The surface this antibody Fv covers on its target, a TfoX C-terminal domain-containing protein from Pseudomonadota, is mostly helical. Acidic side chains lie among leucines, with a few histidines and arginines alongside, so a binder meets charged and hydrophobic groups at close quarters.

Target sequence: MHMLASAGIESEAQLRELGAVAAYAAVQRAGFKPSLNLLWAIEGALSNRHWQDVAHDDRLDLLLALDHFLGHTN

Starting Fv: VH: EVQLVQSGAEVKKPGSSVKVSCKASGGSINRYAISWVRQAPGQGLEWMGVINRRFGLLNYAQKFQGRVTITADESTSTAYMELSSLRSEDTAVYYCARRRNNDLNIRYWGQGTLVTVSS VL: NFMLTQPHSVSESPGKTVTISCTRSSGSIGSNDVQWYQQRPGSAPTTVIYENNKRPSGVPDRFSGSIDSSSNSASLTISGLKTEDEADYYCQSTGISLSQGVFGGGTKLTVL

The predicted pose of the binder on its target:
Amino acid sequence: MHMLASAGIESEAQLRELGAVAAYAAVQRAGFKPSLNLLWAIEGALSNRHWQDVAHDDRLDLLLALDHFLGHTN
Amino acid sequence: EVQLVQSGAEVKKPGSSVKVSCKASGGSINRYAISWVRQAPGQGLEWMGVINRRFGLLNYAQKFQGRVTITADESTSTAYMELSSLRSEDTAVYYCARRRNNDLNIRYWGQGTLVTVSS
Amino acid sequence: NFMLTQPHSVSESPGKTVTISCTRSSGSIGSNDVQWYQQRPGSAPTTVIYENNKRPSGVPDRFSGSIDSSSNSASLTISGLKTEDEADYYCQSTGISLSQGVFGGGTKLTVL
Repeated sequence: MHMLASAGIESEAQLRELGAVAAYAAVQRAGFKPSLNLLWAIEGALSNRHWQDVAHDDRLDLLLALDHFLGHTN
Repeated sequence: EVQLVQSGAEVKKPGSSVKVSCKASGGSINRYAISWVRQAPGQGLEWMGVINRRFGLLNYAQKFQGRVTITADESTSTAYMELSSLRSEDTAVYYCARRRNNDLNIRYWGQGTLVTVSS
Repeated sequence: NFMLTQPHSVSESPGKTVTISCTRSSGSIGSNDVQWYQQRPGSAPTTVIYENNKRPSGVPDRFSGSIDSSSNSASLTISGLKTEDEADYYCQSTGISLSQGVFGGGTKLTVL
């Protein structure tokens, strides 16, 4: 919430355009140390699911996608 | 229940490309990770890459970087693997495989597609 | 990246127990879940173990999986060997720090 705004993500439209992985990475780049609960919460908001369901069903692929994103972003 | 049905066997000349399809029955292919794995005659399983379009995951084994392209088409529930600059060493059975997004347990394997590269 | 090393072949008599090892070259074997696949000749692989030690529905309980941190390895154990267990067996893992799936080289099990 505060972390997203500080990373320059101030609307749902911006968040949807970025997706959960890019948005989470932007928070890290802004100097925060977000927990993975933020990643689950962002994806939950985008896909209309509770963050706990995201953490249960999508954990591996979100983490792999994040790792891939961080390795390919300059 | 999901079935993965792959395209038929192909015979290719060295230097050409092959594009193998993998159609998922009963669901969207974009919501799940689709991996591609090959097996040369008498040899083991070799991971080639994975796509999960929902989360923007697209990753290739280093060995195939620059030669492999993995895509997915939601409208036809079909994933594709294209391998270019074929060599005789690329002769193999190519499998698509689907897993859940939360573990490495491959739940469904395609039947395999034999690609033979011969001069 | 890391490698998963399996013995090329193992053999054992019907009714006995065999263990197939899968040794990780770098990083801890326990960092990532290990899967085991069975492949009979001419067939696609099928899963016999996932999440280190869990069996899919339909896989007999004589198949078991384990992790040993001291040898940095995973093991597939098949007790009460039957002739239909004769197949190739592959371990697989991936990790958060690795963006690739990794397969072991495979082990041919012969039931004599």

HC and LC mark the binder's heavy and light chains, and numbering runs sequentially along each chain. Every structure and outcome here comes from computation, and no affinity has been measured. Each trial mutates the parent, meaning the best design so far.

In the starting model, CDR-H2 and CDR-H3 make most of the contacts, with a small contribution from CDR-L3.

Trial 1, HC Arg99His, is predicted to weaken binding. The parent's CDR-H3 arginine forms a salt bridge with target Asp61. Histidine is shorter and usually neutral, so it probably cannot replace that pairing, though the variant has no reliable model to confirm this.

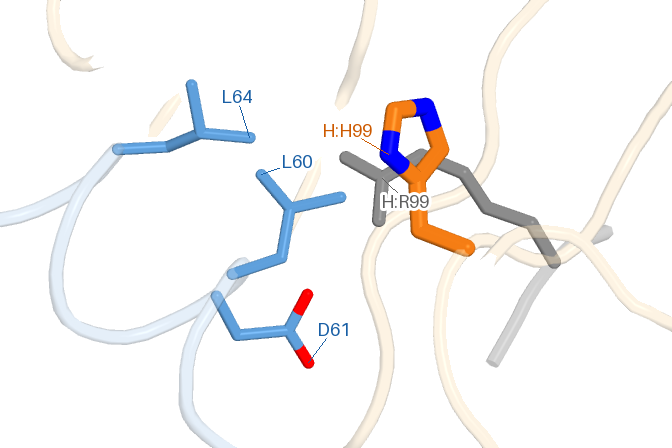
HC Arg99His beside target Leu60, Asp61 and Leu64, with the old side chain in gray, the new one in orange and target residues in blue. Throughout, dashed lines are the polar contacts of just the one model drawn; the discussion ignores those that don't recur across predictions.

Trial 2, HC Ala33Ser, leaves predicted affinity about the same, and the parent stays. The CDR-H1 alanine only grazes target Asp61, whereas serine hydrogen-bonds to it through both backbone and side chain. Among other shifts, HC Asn52 and HC Asn101 lose their hydrogen bonds to target Asp61 and Asp58, respectively, so gains and losses may cancel.

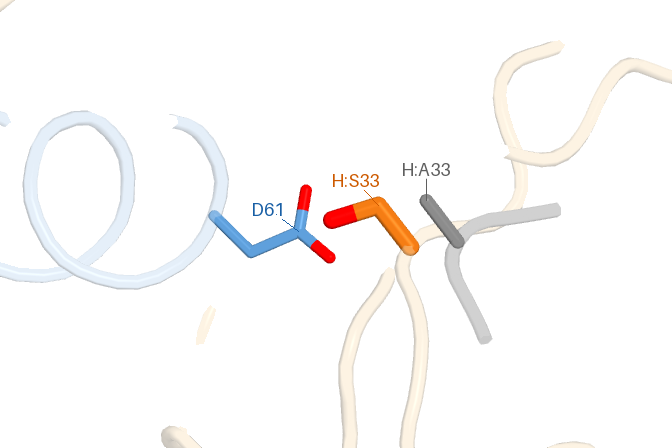
HC Ala33Ser next to target Asp61.

In trial 3, HC Phe55Asn is strongly disfavored by the calculation. This CDR-H2 ring rests against target Glu43, Asp58, Asp61 and Leu62. The variant cannot be placed with confidence, but a small polar amide is unlikely to fill the space of a broad aromatic ring.

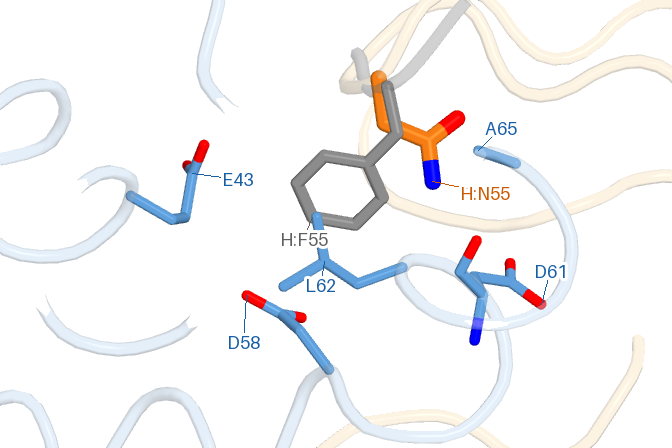
HC Phe55Asn laid onto the parent's pose, with target Glu43, Asp58, Asp61, Leu62 and Ala65.

With HC Arg99Pro, trial 4 is predicted to bind worse. Proline cannot form the arginine's salt bridge to target Asp61, and it also constrains the backbone. No dependable pose emerges, but loss of a long, positive side chain would explain both this result and the histidine's.

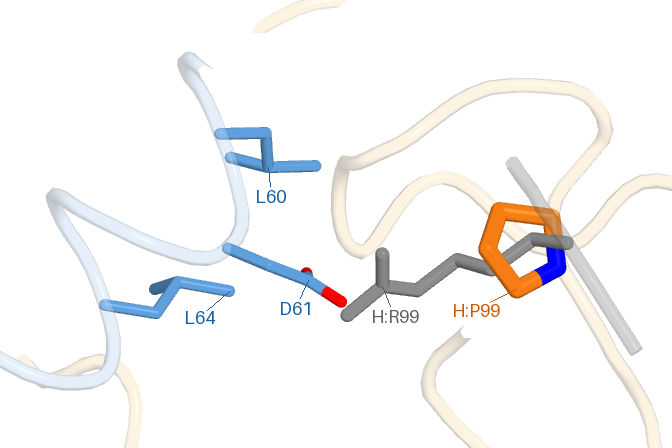
HC Arg99Pro superimposed on the parent's pose, near target Leu60, Asp61 and Leu64.

Trial 5 makes HC Asp103Trp, and predicted affinity decreases. The CDR-H3 aspartate only brushes target Leu60, leaving little direct contact to lose. Added bulk or lost charge might disturb the loop, although the variant's model is too uncertain to say.

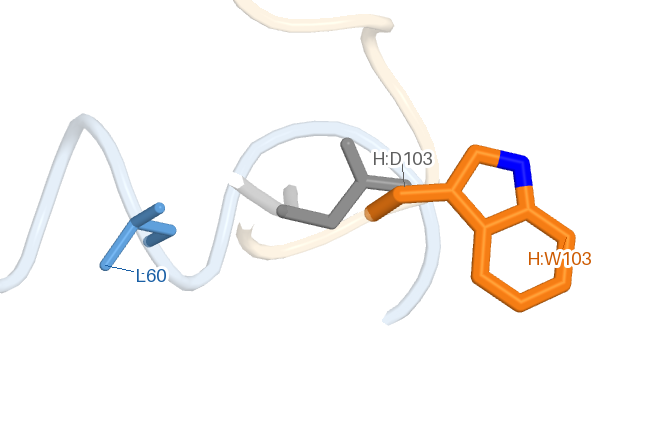
HC Asp103Trp beside target Leu60.

HC Leu57Met, in trial 6, is predicted to destabilize the complex. The CDR-H2 leucine lies against target Leu64 and Ala65. Methionine's placement is unresolved, but since it too is hydrophobic, leucine's compact, branched shape may be what suits this patch.

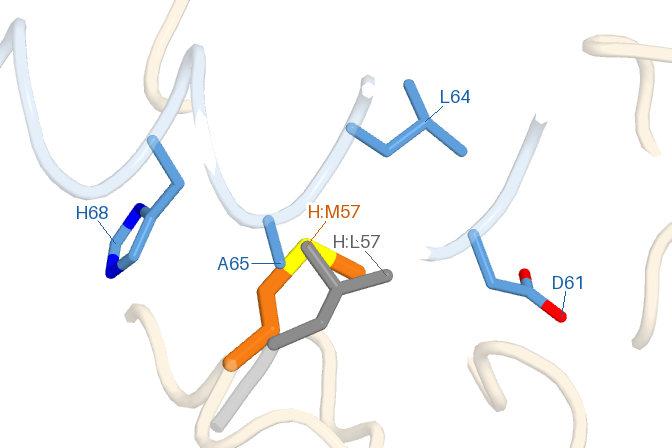
HC Leu57Met with target Asp61, Leu64, Ala65 and His68.

Trial 7, LC Ile96Ser, is predicted to strengthen binding and becomes the parent. The CDR-L3 isoleucine touches target Leu63, while serine makes no persistent contact. Nearby LC Leu98 now meets target Asp67, and HC Leu57 trades target Leu64 for His68. The benefit seems indirect, with a smaller side chain perhaps letting the Fv settle differently along the helix.

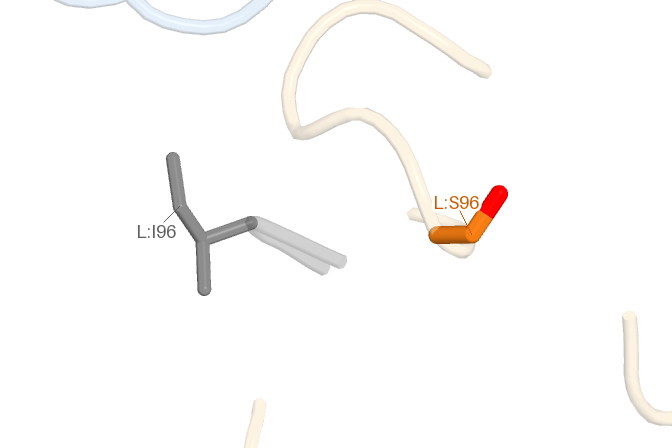
LC Ile96Ser, with the previous binder laid onto the new pose and no target residue near enough to draw.

In trial 8, HC Leu57Asn is predicted to bind far worse. The parent's leucine now sits against target Ala65 and His68, and the variant yields no trustworthy pose. Asparagine is similar in size but polar, which, together with the methionine result, suggests that both hydrophobicity and shape matter here.

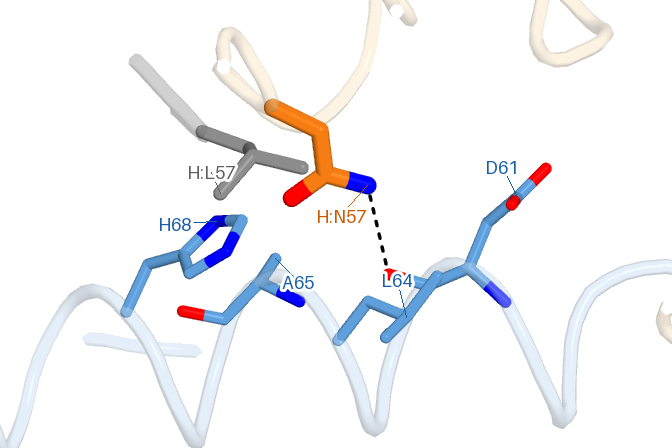
HC Leu57Asn among target Asp61, Leu64, Ala65 and His68.

Trial 9, HC Asp103Glu, is favored by the calculation and carried forward. Both residues make only glancing contact with target Leu60, so the contacts do not explain the gain. Unlike tryptophan, glutamate keeps the negative charge and adds little bulk, which may suit the loop.

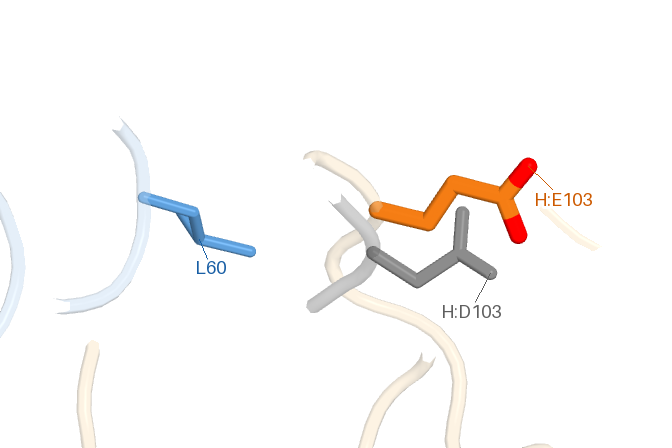
HC Asp103Glu near target Leu60.

Trial 10 introduces HC Asn102Ile, and predicted affinity decreases sharply. In this parent, the CDR-H3 asparagine lightly touches target His56 and Leu60. Isoleucine leans on target Asp57 instead, while HC Ala33 and HC Asn52 lose hydrogen bonds to target Asp61. The new packing may come at the cost of polar contacts elsewhere.

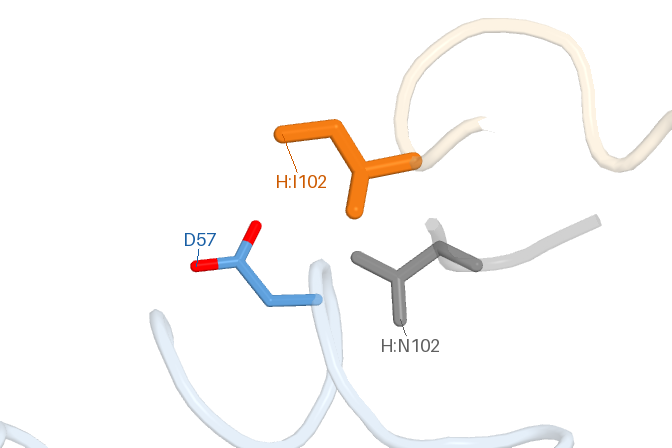
HC Asn102Ile beside target Asp57, with the parent laid onto the new pose.

HC Asn102Ser, in trial 11, is predicted to weaken binding greatly. Serine keeps only the faint contact with target His56, a change too small to explain the penalty. With both a hydrophobic and a small polar replacement disfavored, asparagine's amide may help shape the loop.

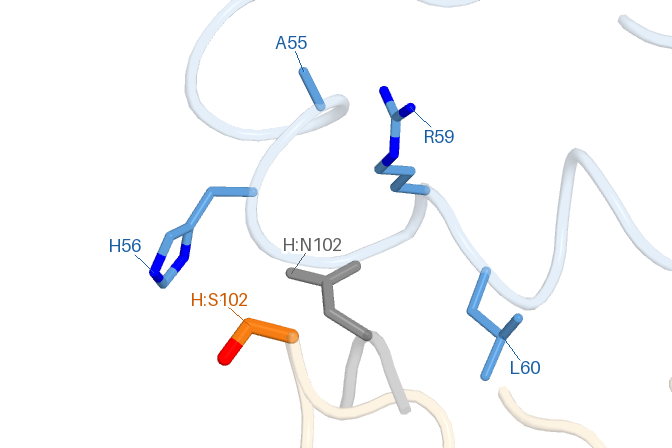
HC Asn102Ser with target Ala55, His56, Arg59 and Leu60.

Trial 12, HC Arg54Lys + HC Arg99Trp, is predicted to destabilize the complex severely. In the parent, HC Arg54 of CDR-H2 forms a salt bridge with target Asp58 and lies near the like-charged target Arg49, while HC Arg99 rests on target Leu60. The variant has no reliable pose, and neither mutation can be singled out, although the result fits the earlier losses at HC position 99.

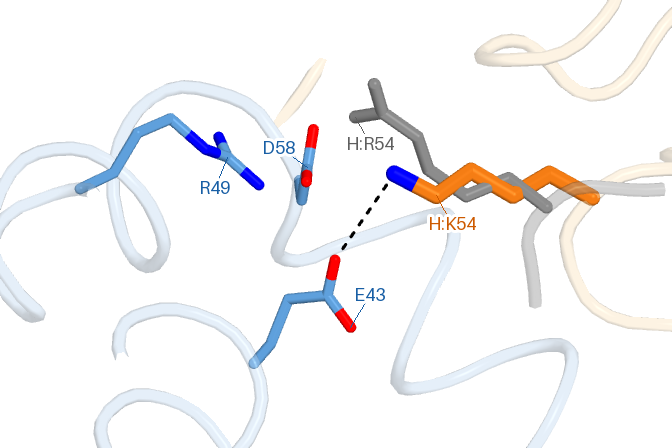
HC Arg54Lys with target Glu43, Arg49 and Asp58.

Trial 13 applies HC Ala33Ser to the current parent, and predicted affinity increases, so the mutation is kept. Alanine's backbone already hydrogen-bonds to target Asp61, and serine adds a bond from its hydroxyl. HC Asn52 again loses its bond to that aspartate, but HC Arg31 gains packing against target Arg49 and Asp58, and HC Asn102 bonds to the backbone of target Leu60. The same mutation was neutral in trial 2, so its value appears to depend on LC Ser96, HC Glu103 or both.

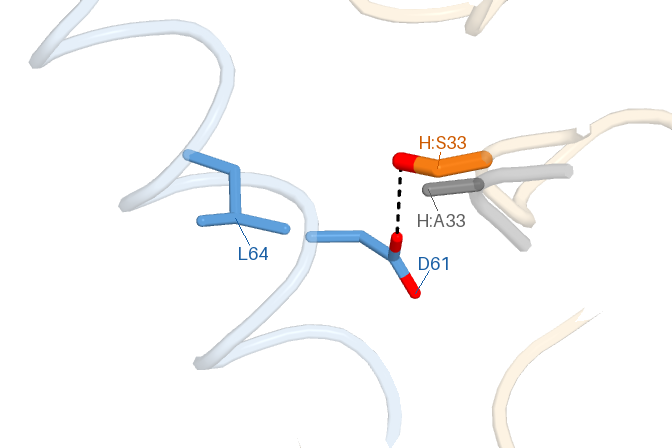
HC Ala33Ser beside target Asp61 and Leu64.

In trial 14, HC Tyr32His + LC Asp33Pro is predicted to stabilize the complex, and both mutations join the parent. Tyrosine and histidine in CDR-H1 each barely reach target Asp61, and neither aspartate nor proline in CDR-L1 holds a steady target contact. The contacts offer no explanation, and the credit cannot be divided.

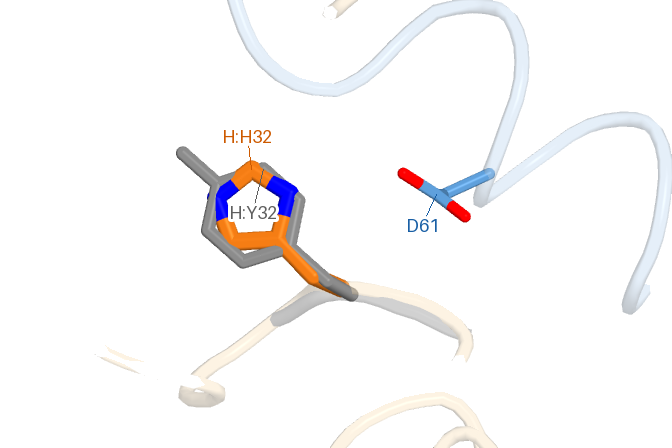
HC Tyr32His near target Asp61.

Trial 15, HC Arg31Lys, is disfavored by the calculation. The CDR-H1 arginine packs against target Arg49, despite their like charges, and against target Asp58, with which it forms a salt bridge. Lysine merely skims target Asp61, and HC Arg54 now lies close to target Arg49. Positive charge alone seems insufficient, perhaps because arginine's flat guanidinium group can pack and pair at once.

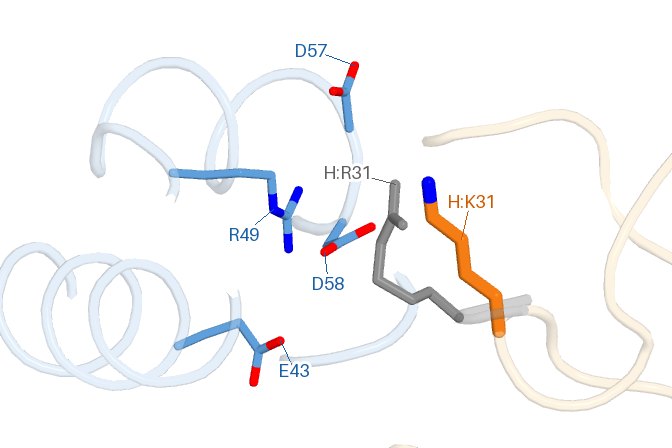
HC Arg31Lys with target Glu43, Arg49, Asp57 and Asp58.

HC Asn101Arg, in trial 16, is predicted to bind about as well as the parent and is not adopted. The CDR-H3 asparagine scarcely meets target Asp57, whereas arginine packs against it and forms a salt bridge. The cost of desolvating the charges and ordering a long side chain may offset that gain.

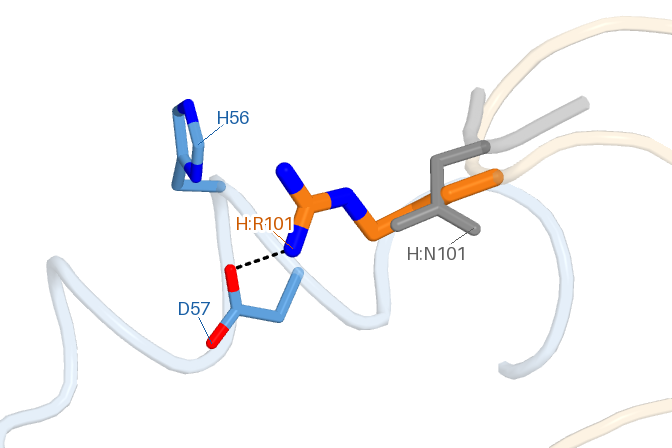
HC Asn101Arg beside target His56 and Asp57.

The best design is the one from trial 14, predicted to bind far better than the start and modelled with a confident interface. It carries HC Tyr32His + HC Ala33Ser + HC Asp103Glu + LC Asp33Pro + LC Ile96Ser.

Final Fv: VH: EVQLVQSGAEVKKPGSSVKVSCKASGGSINRHSISWVRQAPGQGLEWMGVINRRFGLLNYAQKFQGRVTITADESTSTAYMELSSLRSEDTAVYYCARRRNNELNIRYWGQGTLVTVSS VL: NFMLTQPHSVSESPGKTVTISCTRSSGSIGSNPVQWYQQRPGSAPTTVIYENNKRPSGVPDRFSGSIDSSSNSASLTISGLKTEDEADYYCQSTGSSLSQGVFGGGTKLTVL

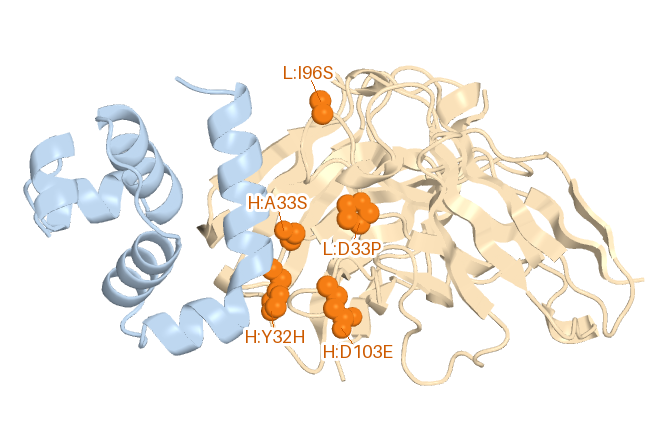
The final complex, with the target in pale blue, the binder in pale orange and side chains that differ from the start as orange spheres.

Against this target, the predictions favor arginines facing the acidic residues: HC Arg31 at target Asp58, HC Arg54 at target Glu43 and HC Arg99 at target Asp61. In the later background, they also favor a small hydroxyl, HC Ser33, on that same Asp61. Packing comes from the aromatic HC Phe55, the branched HC Leu57 on target Ala65 and His68, and HC Leu104 on target Leu60. HC Asn102 hydrogen-bonds to the target backbone at His56, Arg59 and Leu60, while LC Ser97 and LC Leu98 engage target Asp67. At the margins, the calculation prefers serine at LC 96, glutamate at HC 103, and HC His32 with LC Pro33 as a pair.

The predictions argue against putting a polar amide at HC 55 or 57, replacing HC Arg99 or HC Asn102, or placing a bulky aromatic at HC 103. Even conservative swaps, lysine at HC 31 and methionine at HC 57, are disfavored, suggesting that this surface selects for side-chain shape as well as charge and hydrophobicity.